Mutations in an antibody Fv against a Burkholderia baseplate J-like protein

The target is a baseplate J-like family protein from Burkholderia.

Target sequence: MRPQTDQVIVQSAKVVPYAIRATLRFFSGPDRGVALAEARKRTDRFAADMRRIGMEITVDGLHAAMRVAGVQKVLLDSPAGGVPVTHEQAPYCTGIELIDGGVADD

Starting Fv, with heavy chain (HC) and light chain (LC) each numbered sequentially: VH: QVELVQSGAEVKKPGESLKISCKGSGYTFEENFHGWVRQAPGKGLEWMGEILPGASEIEYSPSFQGQVTISADKSISTAYLQWSSLKASDTAMYYCARMKMSDSGSDYWGQGTLVTVSS VL: DIALTQPASVSGSPGQSITISCTGTSSDISDELIVSWYQQHPGKAPKLMIYENSKRPSGVSNRFSGSKSGNTASLTISGLQAEDEADYYCSSFVIKKRYYVFGGGTKLTVL

Modelled complex:
């Protein structure tokens, strides 16, 4: 059950919008599409889980969400830095774009 | 249907201000990067910068940092490119674009806004 | 800074194949280049032909193919047709610097 404070955020507190854009590099192998799809699922879950009052989005947290099996490197473009929030703010992800950067030796 | 419609052609004098617009429809405006691309007469394409309206993230090409202002109004799904003081060298075609970076299939470009700056 | 170098012009006859090169000028960020190719006919907005180095958007003929090796990307057009006569631009998003760069463009003439 969602805390009642999340509803109050929509009506009386501020959201801090951010978007996720990153390029992923992969280890060689046949499973790149699967790794990309898993990274997307984990990133969706991260964005949903962090939509709560006081939950700062960190660069390290974003890297951890995207660094699934098969991902060799995460090159984060957006957000440019962390998304700090106050005790009265919650982060809100407006979109996710994970770019297939190919095998890391490209 | 995704569509980017730009404001009409402008004829200006050096030193005048200008704000041109790009209205997006058929997609979630605030969730997409919107870029501005310049093309001087007879020259190539130059990326000027982009905005992600939902996150208030703006990035400029080093060549255009401090030369123009990129902004957006989410309530009317419109991106803007703005000069405080035009120069003759600003004469060019200006495109707005939703430039593709993922496997989602397409980019989308406005029709262009021709800006002519002459005395 | 990254610059993308293209030949100023290329030409070919109908039915032939041609290749347009795009070379990044800085070796220390070559693995950050994700290359796209655009076609532009006179008086029209650019049209995306290739993205993410080698992928084709829906509706783009399979006569257009892209590849990238190290710091050099290539656009190959097979079975040249008169309507392929246009300007072609490579571009890349430079991830760590957070901006796009375009190459200088290549004029393709079909003889």
């Amino acid at each position: 059950m969602r805390p009642q404070t999340d509803q109050v955020i929509v009506q009386s507190a501020k959201v801090v919008p951010y978007a996720i854009r990153a390029t992923l590099r992969f280890f060689s192998g046949p499973d790149r599409g699967v790794a990309l799809a898993e990274a997307r699922k984990r990133t969706d879950r991260f964005a949903a889980d962090m939509r709560r009052i006081g939950m700062e989005i960190t660069v390290d947290g974003l890297h951890a969400a995207m660094r699934v099996a098969g991902v060799q490197k995460v090159l984060l473009d957006s957000p440019a830095g962390g998304v700090p929030v106050t005790h009265e703010q919650a982060p809100y992800c407006t979109g996710i774009e994970l770019i297939d950067g190919g095998v890391a030796d490209d | 249907q995704v569509e980017l419609v730009q404001s009409g052609a402008e004829v200006k004098k050096p030193g005048e201000s200008l704000k041109i617009s790009c209205k997006g429809s058929g997609y979630t405006f605030e969730e997409n990067f919107h870029g501005w691309v310049r093309q001087a007469p007879g020259k190539g394409l130059e990326w000027m910068g982009e905005i992600l309206p939902g996150a208030s993230e703006i990035e400029y090409s080093p060549s255009f940092q401090g030369q123009v202002t990129i902004s957006a109004d989410k309530s009317i799904s419109t991106a803007y490119l703005q000069w405080s003081s035009l120069k003759a060298s600003d004469t060019a075609m200006y495109y707005c674009a939703r430039m593709k970076m993922s496997d989602s299939g397409s980019d989308y470009w406005g029709q262009g806004t021709l800006v002519t700056v002459s005395s | 800074d990254i610059a993308l170098t293209q030949p100023a012009s290329v030409s070919g006859s109908p039915g032939q194949s041609i290749t347009i090169s795009c070379t990044g000028t800085s070796s220390d960020i070559s693995d950050e280049l994700i290359v796209s190719w655009y076609q532009q006919h006179p008086g029209k907005a650019p049209k995306l032909m290739i993205y993410e180095n080698s992928k084709r958007p829906s509706g783009v003929s399979n006569r257009f193919s892209g590849s990238k090796s190290g710091n050099t990307a290539s656009l190959t057009i097979s079975g040249l047709q008169a309507e392929d006569e246009a300007d072609y631009y490579c571009s890349s998003f430079v991830i760590k610097k957070r901006y796009y760069v375009f190459g200088g463009g290549t004029k393709l003439t079909v003889l």

Every structure and binding effect described here is inferred by computation, and none is observed in an experiment.

Design 1. Briefly, what does HC S102Y do to binding? Prediction: it impairs it. In the starting design, HC S102 in CDR-H3 hydrogen-bonds to target E97 through both its backbone and its side chain. With tyrosine there, the complex cannot be modelled reliably. Tyrosine also has a hydroxyl, but carries it much farther from the backbone, so it probably cannot reproduce serine's close hold on the glutamate. The starting design remains the incumbent, the best so far, on which the next design is built.

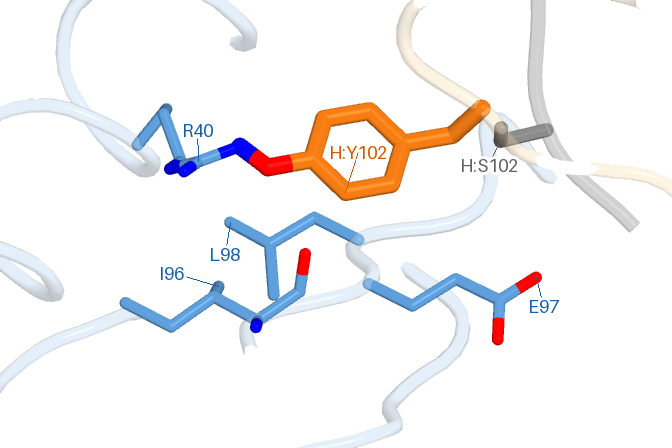
HC S102Y is shown with target R40, I96, E97 and L98, the old side chain in gray, the new one in orange and the target's residues in blue. These views use one predicted model apiece and draw its polar contacts as dashes; only those that persist from model to model count as bonds in the text.

Design 2. What's the binding verdict on HC M101F together with LC E52Y? Prediction: unfavorable, with weaker binding. HC M101 in CDR-H3 rests against target I99, while LC E52 in CDR-L2 touches target I99 and D100, despite sharing the aspartate's negative charge. Neither new ring can be placed with confidence. Two aromatics may crowd the area around target I99, outweighing any relief from repulsion, but the loss cannot be assigned to either mutation alone.

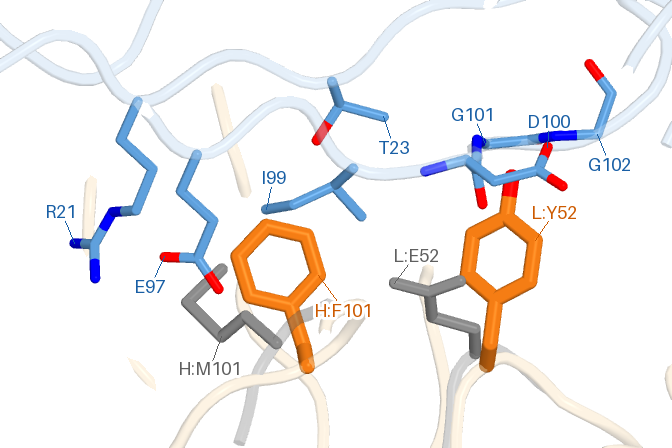
HC M101F and LC E52Y are laid onto the earlier design's pose, near target R21, E97, I99 and D100.

Design 3. Does the Fv bind the target better with HC G54W and LC I95H? Prediction: no, worse. HC G54 in CDR-H2 only grazes target P17 and T94, and LC I95 in CDR-L3 lies against target T23 and L75. The variant has no dependable binding geometry. Tryptophan may need more room than the glycine leaves, or polar histidine may be a poor partner for the target's leucine, and this pair does not separate the two possibilities.

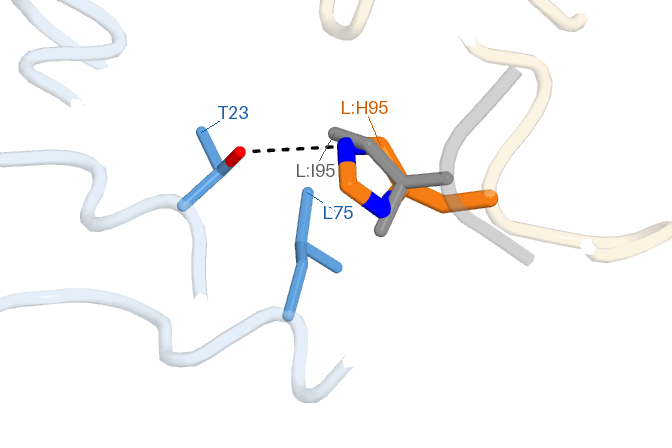
LC I95H appears beside target T23 and L75.

Design 4. Would swapping the incumbent for the variant with HC A55M and HC M101K improve binding? Prediction: no, it would be a setback. HC A55 in CDR-H2 touches target Y18, and HC M101 touches target I99, but where their replacements sit is uncertain. Methionine may be too long for the alanine's place, and lysine brings a charge to a nonpolar contact. Either could account for the loss.

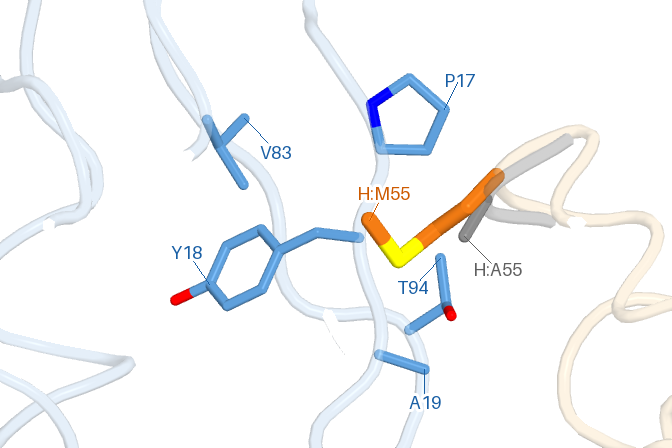
HC A55M is superimposed on the earlier design's pose, with target P17, Y18, A19, V83 and T94.

Design 5. What would you expect if HC M101V were applied on its own? Prediction: weaker binding, most likely. The methionine reaches target I99, whereas the valine variant settles into no clear arrangement on the target. Both side chains are hydrophobic, so that property alone seems insufficient. Valine is shorter and branches right next to the backbone, which may cost it reach or alter the shape of CDR-H3.

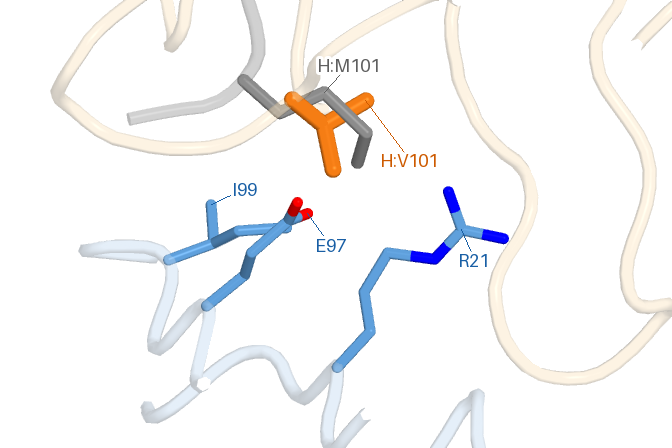
HC M101V is drawn with target R21, E97 and I99.

Design 6. Does LC I95L strengthen binding to the target? Prediction: no, binding gets weaker. The isoleucine sits against T23 and L75, both on strands of the target, and with leucine the modelled complex becomes unreliable. These two side chains are isomers, alike in size and hydrophobicity. The result therefore suggests that the position of the branch matters, either for the fit to this surface or for the conformation of CDR-L3.

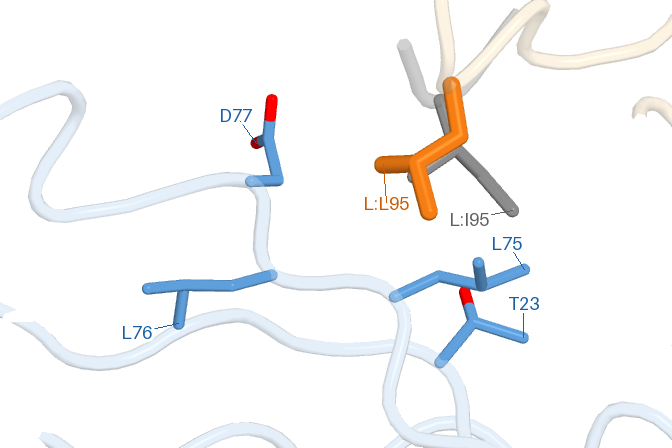
LC I95L is shown alongside target T23, L75, L76 and D77.

Design 7. In short, how does LC I95K affect binding? Prediction: it impairs it. The isoleucine that covers target T23 and L75 gives way to a lysine whose position cannot be pinned down. A lysine could in principle pair with nearby target D77, but nothing here supports such a bridge. A compact nonpolar side chain seems to suit this patch better than a flexible, charged one.

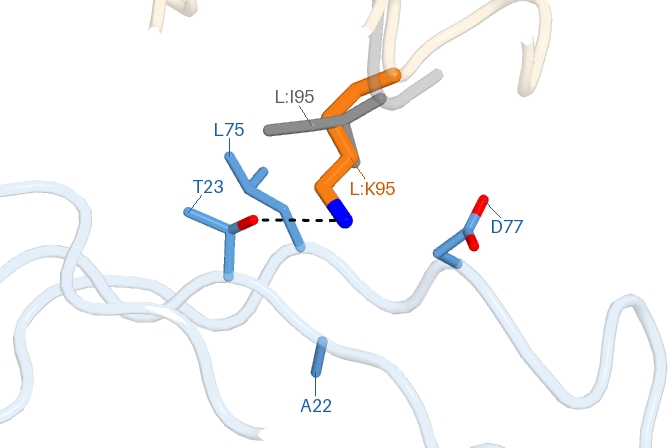
LC I95K appears with target A22, T23, L75 and D77.

Design 8. What's the verdict on LC R98K? Prediction: unfavorable, as binding weakens. LC R98 in CDR-L3 forms a salt bridge with target D77, hydrogen-bonds to that residue's backbone, and lies against both it and target A80. The lysine variant yields no trustworthy pose. Lysine keeps the charge but lacks the broad, flat guanidinium group, which is probably what lets arginine engage a carboxylate and the backbone at once.

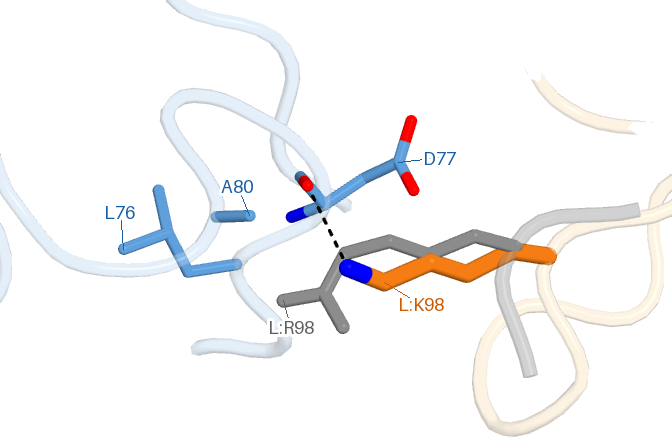
LC R98K is drawn next to target L76, D77 and A80.

Design 9. Does the Fv bind the target better with LC I34V? Prediction: yes, better. LC I34 in CDR-L1 presses against target T23 and G101, while valine, one carbon smaller, only brushes target T23, I99, D100 and G101. Lighter contact does not by itself explain a gain. One possibility is that isoleucine is a little too large here, and trimming it lets the surrounding interface settle. This design becomes the incumbent, and LC V34 is carried forward.

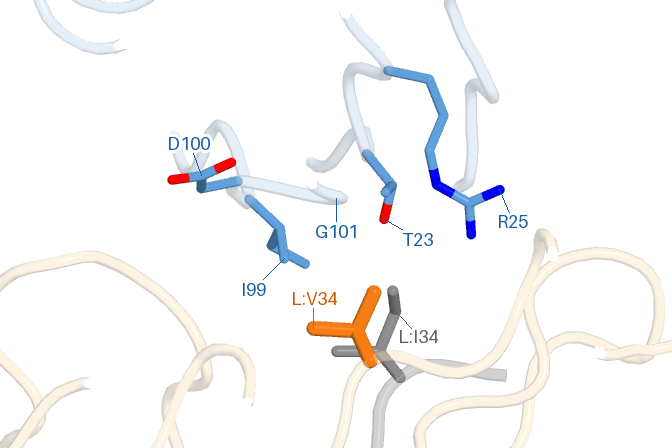
LC I34V is shown among target T23, R25, I99, D100 and G101.

Design 10. Would replacing the new incumbent with its HC E50D variant improve binding? Prediction: no, it would be a large setback. HC E50 in CDR-H2 makes a salt bridge with target R21, and with aspartate the model loses confidence in how the partners meet. The charge is the same, but the side chain is a methylene shorter. The likely lesson is that the carboxylate needs glutamate's full length to reach the arginine.

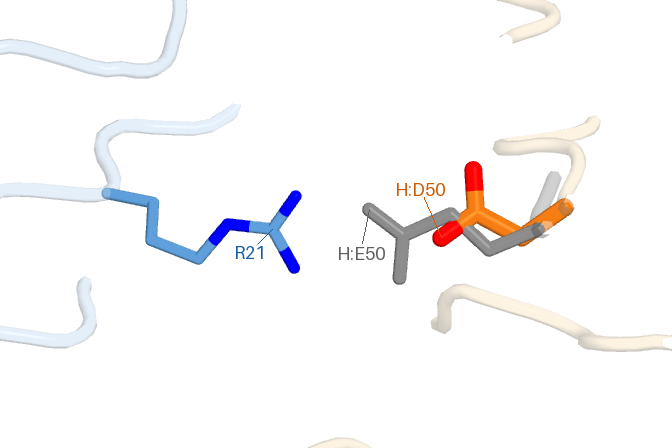
HC E50D appears with target R21.

Design 11. What would you expect from applying HC M101E to the incumbent? Prediction: much weaker binding, in all likelihood. Here HC M101 contacts target I99 and makes a hydrogen bond from its backbone to target E97. The glutamate cannot be located with any certainty. It has roughly methionine's length, so chemistry is the more plausible problem: it would put a negative charge beside a hydrophobic residue and close to another acid.

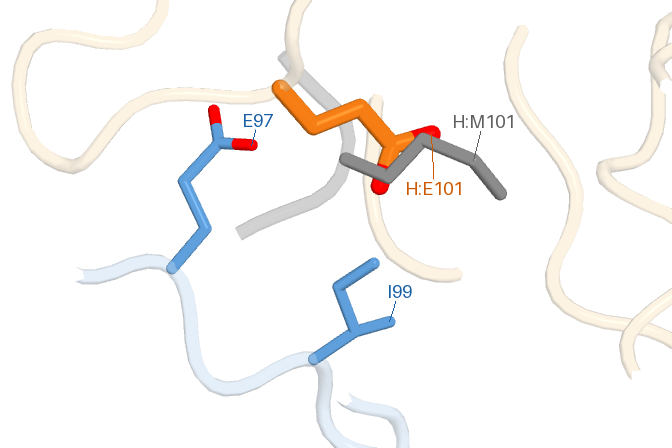
HC M101E is drawn beside target E97 and I99.

Design 12. Does HC K100N strengthen the Fv's hold on the target? Prediction: no, binding gets far weaker. HC K100 in CDR-H3 makes only glancing contact with target E97, and the asparagine variant has no well-defined pose. So slight a contact does not explain so large a loss. The lysine might support the loop's shape or offer a favorable charge near the target's glutamate.

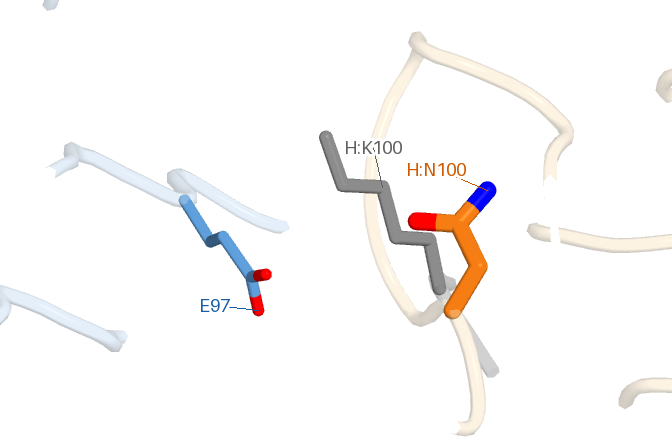
HC K100N is shown with target E97.

Design 13. Briefly, what does HC L52V mean for binding? Prediction: it impairs it. Leucine and valine at this CDR-H2 position both touch target A19, so the differences show up elsewhere. HC S102 loses a hydrogen bond to target E97, and HC E50 comes close to the like charge of target D77, although LC V34 gains contact with target I99. The shorter side chain may let the Fv shift in a way that costs more than it returns.

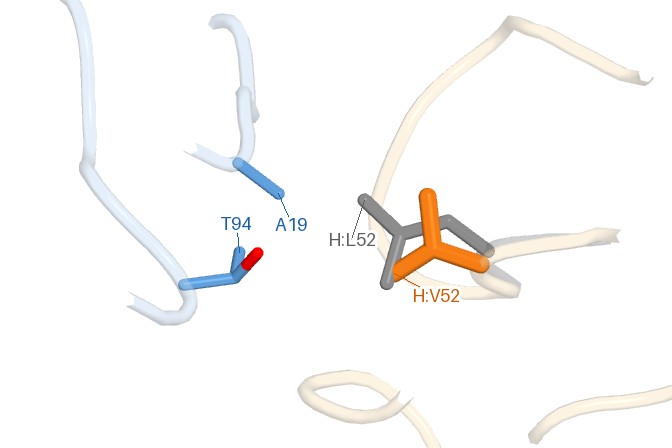
HC L52V appears near target A19 and T94.

Design 14. What's the binding verdict on HC G54V? Prediction: favorable, with stronger binding. Glycine hardly reaches target P17, whereas valine sits against it. A small hydrophobic side chain is a natural partner for the proline ring, and it plausibly fills space that glycine leaves empty. The tryptophan of design 3 is much bulkier and comes with a second mutation, so the two results do not conflict. The incumbent now carries HC V54 as well as LC V34.

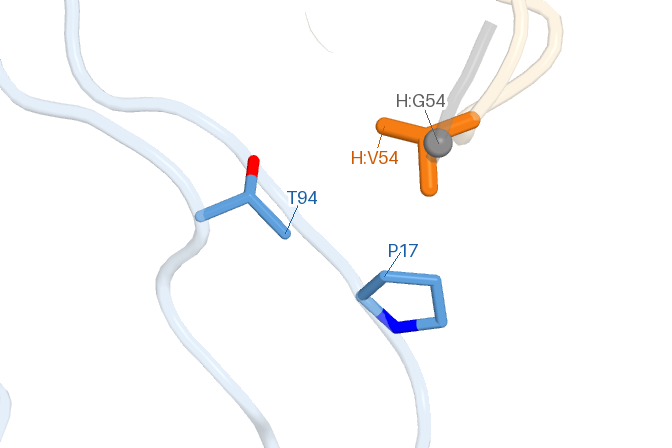
HC G54V is drawn with target P17 and T94.

Design 15. Is the target bound better with HC L52V and LC R98H together? Prediction: no, far worse. In the incumbent, HC L52 touches target A19, while LC R98 bonds to the side chain and backbone of target D77 and leans on target A80. No credible pose emerges for the variant. HC L52V is already unfavorable alone in design 13, and histidine, shorter than arginine and mostly uncharged, probably gives up the salt bridge. How the loss divides between them is unknown.

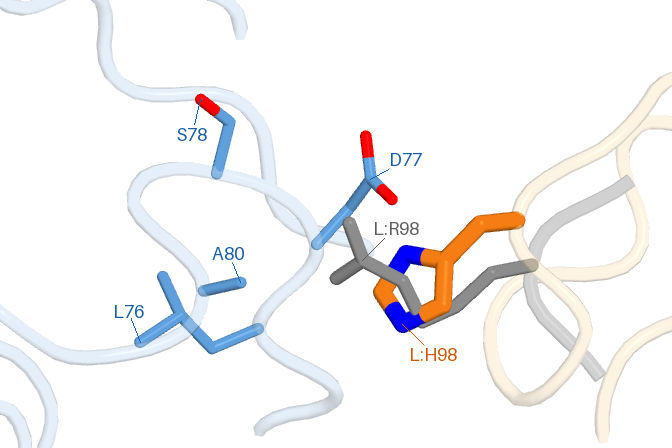
LC R98H is shown beside target L76, D77, S78 and A80.

Design 16. Would trading the incumbent for the HC V54L variant improve binding? Prediction: no, it would be a major setback. Valine contacts target P17, and leucine keeps that contact while also reaching target T94. The contacts therefore do not account for the drop. Leucine's extra bulk or different branching may strain the local fit, and touching more of the target evidently need not mean stronger predicted binding. HC V54 stays.

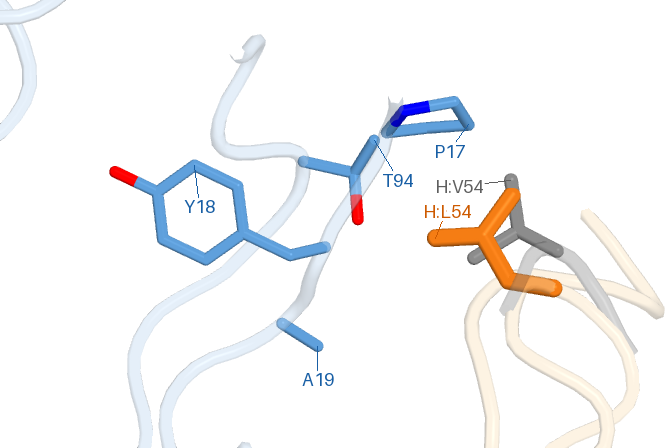
HC V54L appears with target P17, Y18, A19 and T94.

Design 17. What should we expect if HC F33L is introduced? Prediction: much weaker binding, probably. HC F33 in CDR-H1 lies against target R21, the arginine that pairs with HC E50. With leucine, the Fv's placement becomes doubtful. An aromatic face can make a cation-pi interaction with arginine, which an aliphatic side chain cannot, so the ring probably supplies more than hydrophobic bulk.

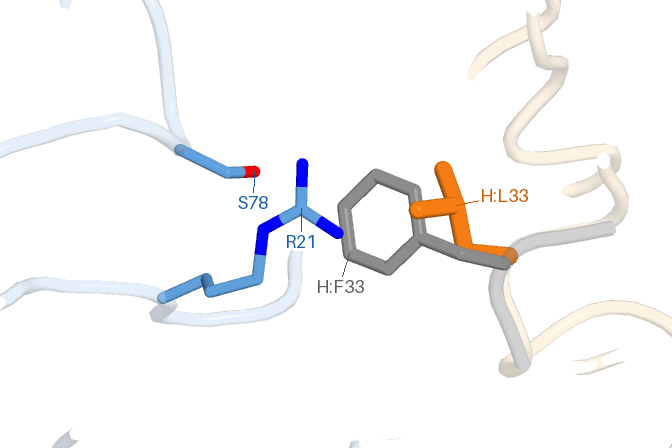
HC F33L is overlaid on the earlier design's pose, with target R21 and S78.

Design 18. Do HC M101L and LC L33D together strengthen binding? Prediction: yes, they do. In the incumbent, HC M101 offers a backbone hydrogen bond to target E97, and leucine instead nestles against target R21 and I99. LC L33 in CDR-L1 skims target R25, and the aspartate makes no lasting target contact. Elsewhere, LC E32 gains a salt bridge with target K73 and contact with target L75, and HC V54 now reaches target T94. Leucine may provide the nonpolar reach that valine lacks at HC 101, and the aspartate may reposition CDR-L1, but neither mutation can be credited alone. Both are kept.

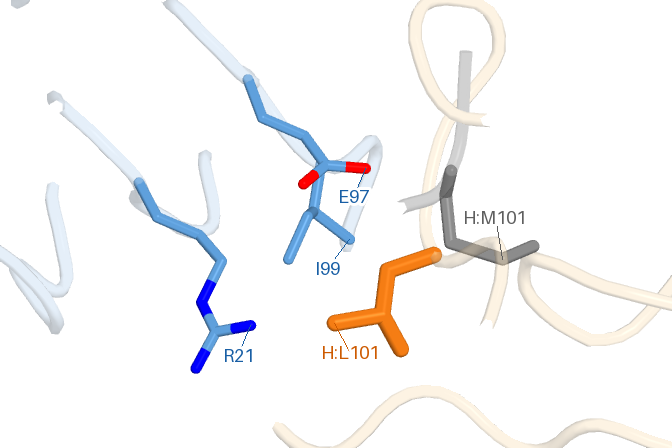
HC M101L is drawn among target R21, E97 and I99.

Design 18 is the best overall. It combines HC G54V, HC M101L, LC L33D and LC I34V, has a confidently modelled interface, and is predicted to bind far better than the starting Fv.

Final sequence: VH: QVELVQSGAEVKKPGESLKISCKGSGYTFEENFHGWVRQAPGKGLEWMGEILPVASEIEYSPSFQGQVTISADKSISTAYLQWSSLKASDTAMYYCARMKLSDSGSDYWGQGTLVTVSS VL: DIALTQPASVSGSPGQSITISCTGTSSDISDEDVVSWYQQHPGKAPKLMIYENSKRPSGVSNRFSGSKSGNTASLTISGLQAEDEADYYCSSFVIKKRYYVFGGGTKLTVL

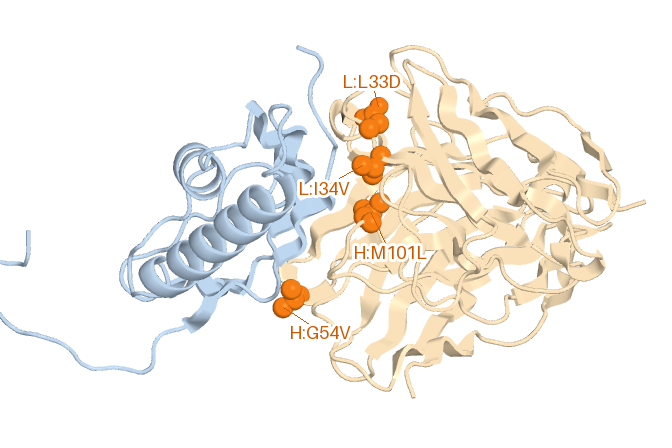
The whole final complex is shown with the target in pale blue, the binder in pale orange and the side chains that differ from the start as orange spheres.

What, then, does this target want from a binder? The predictions favor polar partners of the proper length and shape along its strands. Target R21 is best served by glutamate at HC 50 and an aromatic ring at HC 33, target D77 by arginine at LC 98, and target E97 by a small serine at HC 102, with lysine retained at HC 100. The final model also has salt bridges from LC D31, LC E32 and LC K55 to target R25, K73 and D100 respectively, though no mutation tests these directly.

At the nonpolar contacts, the predictions favor closely sized aliphatic side chains: isoleucine at LC 95 against target T23 and L75, valine at HC 54 against target P17, valine at LC 34 beside target I99, and leucine at HC 52. Leucine at HC 101, against target R21 and I99, is favored in combination with aspartate at LC 33.

The predictions argue against shortening the side chain at HC 50, removing the ring at HC 33, putting charge at HC 101 or LC 95, and going bulkier than valine at HC 54 or serine at HC 102. They also warn against assuming that a similar residue is a safe substitute, since a single carbon, or the position of a branch, is enough to change predicted binding to this target.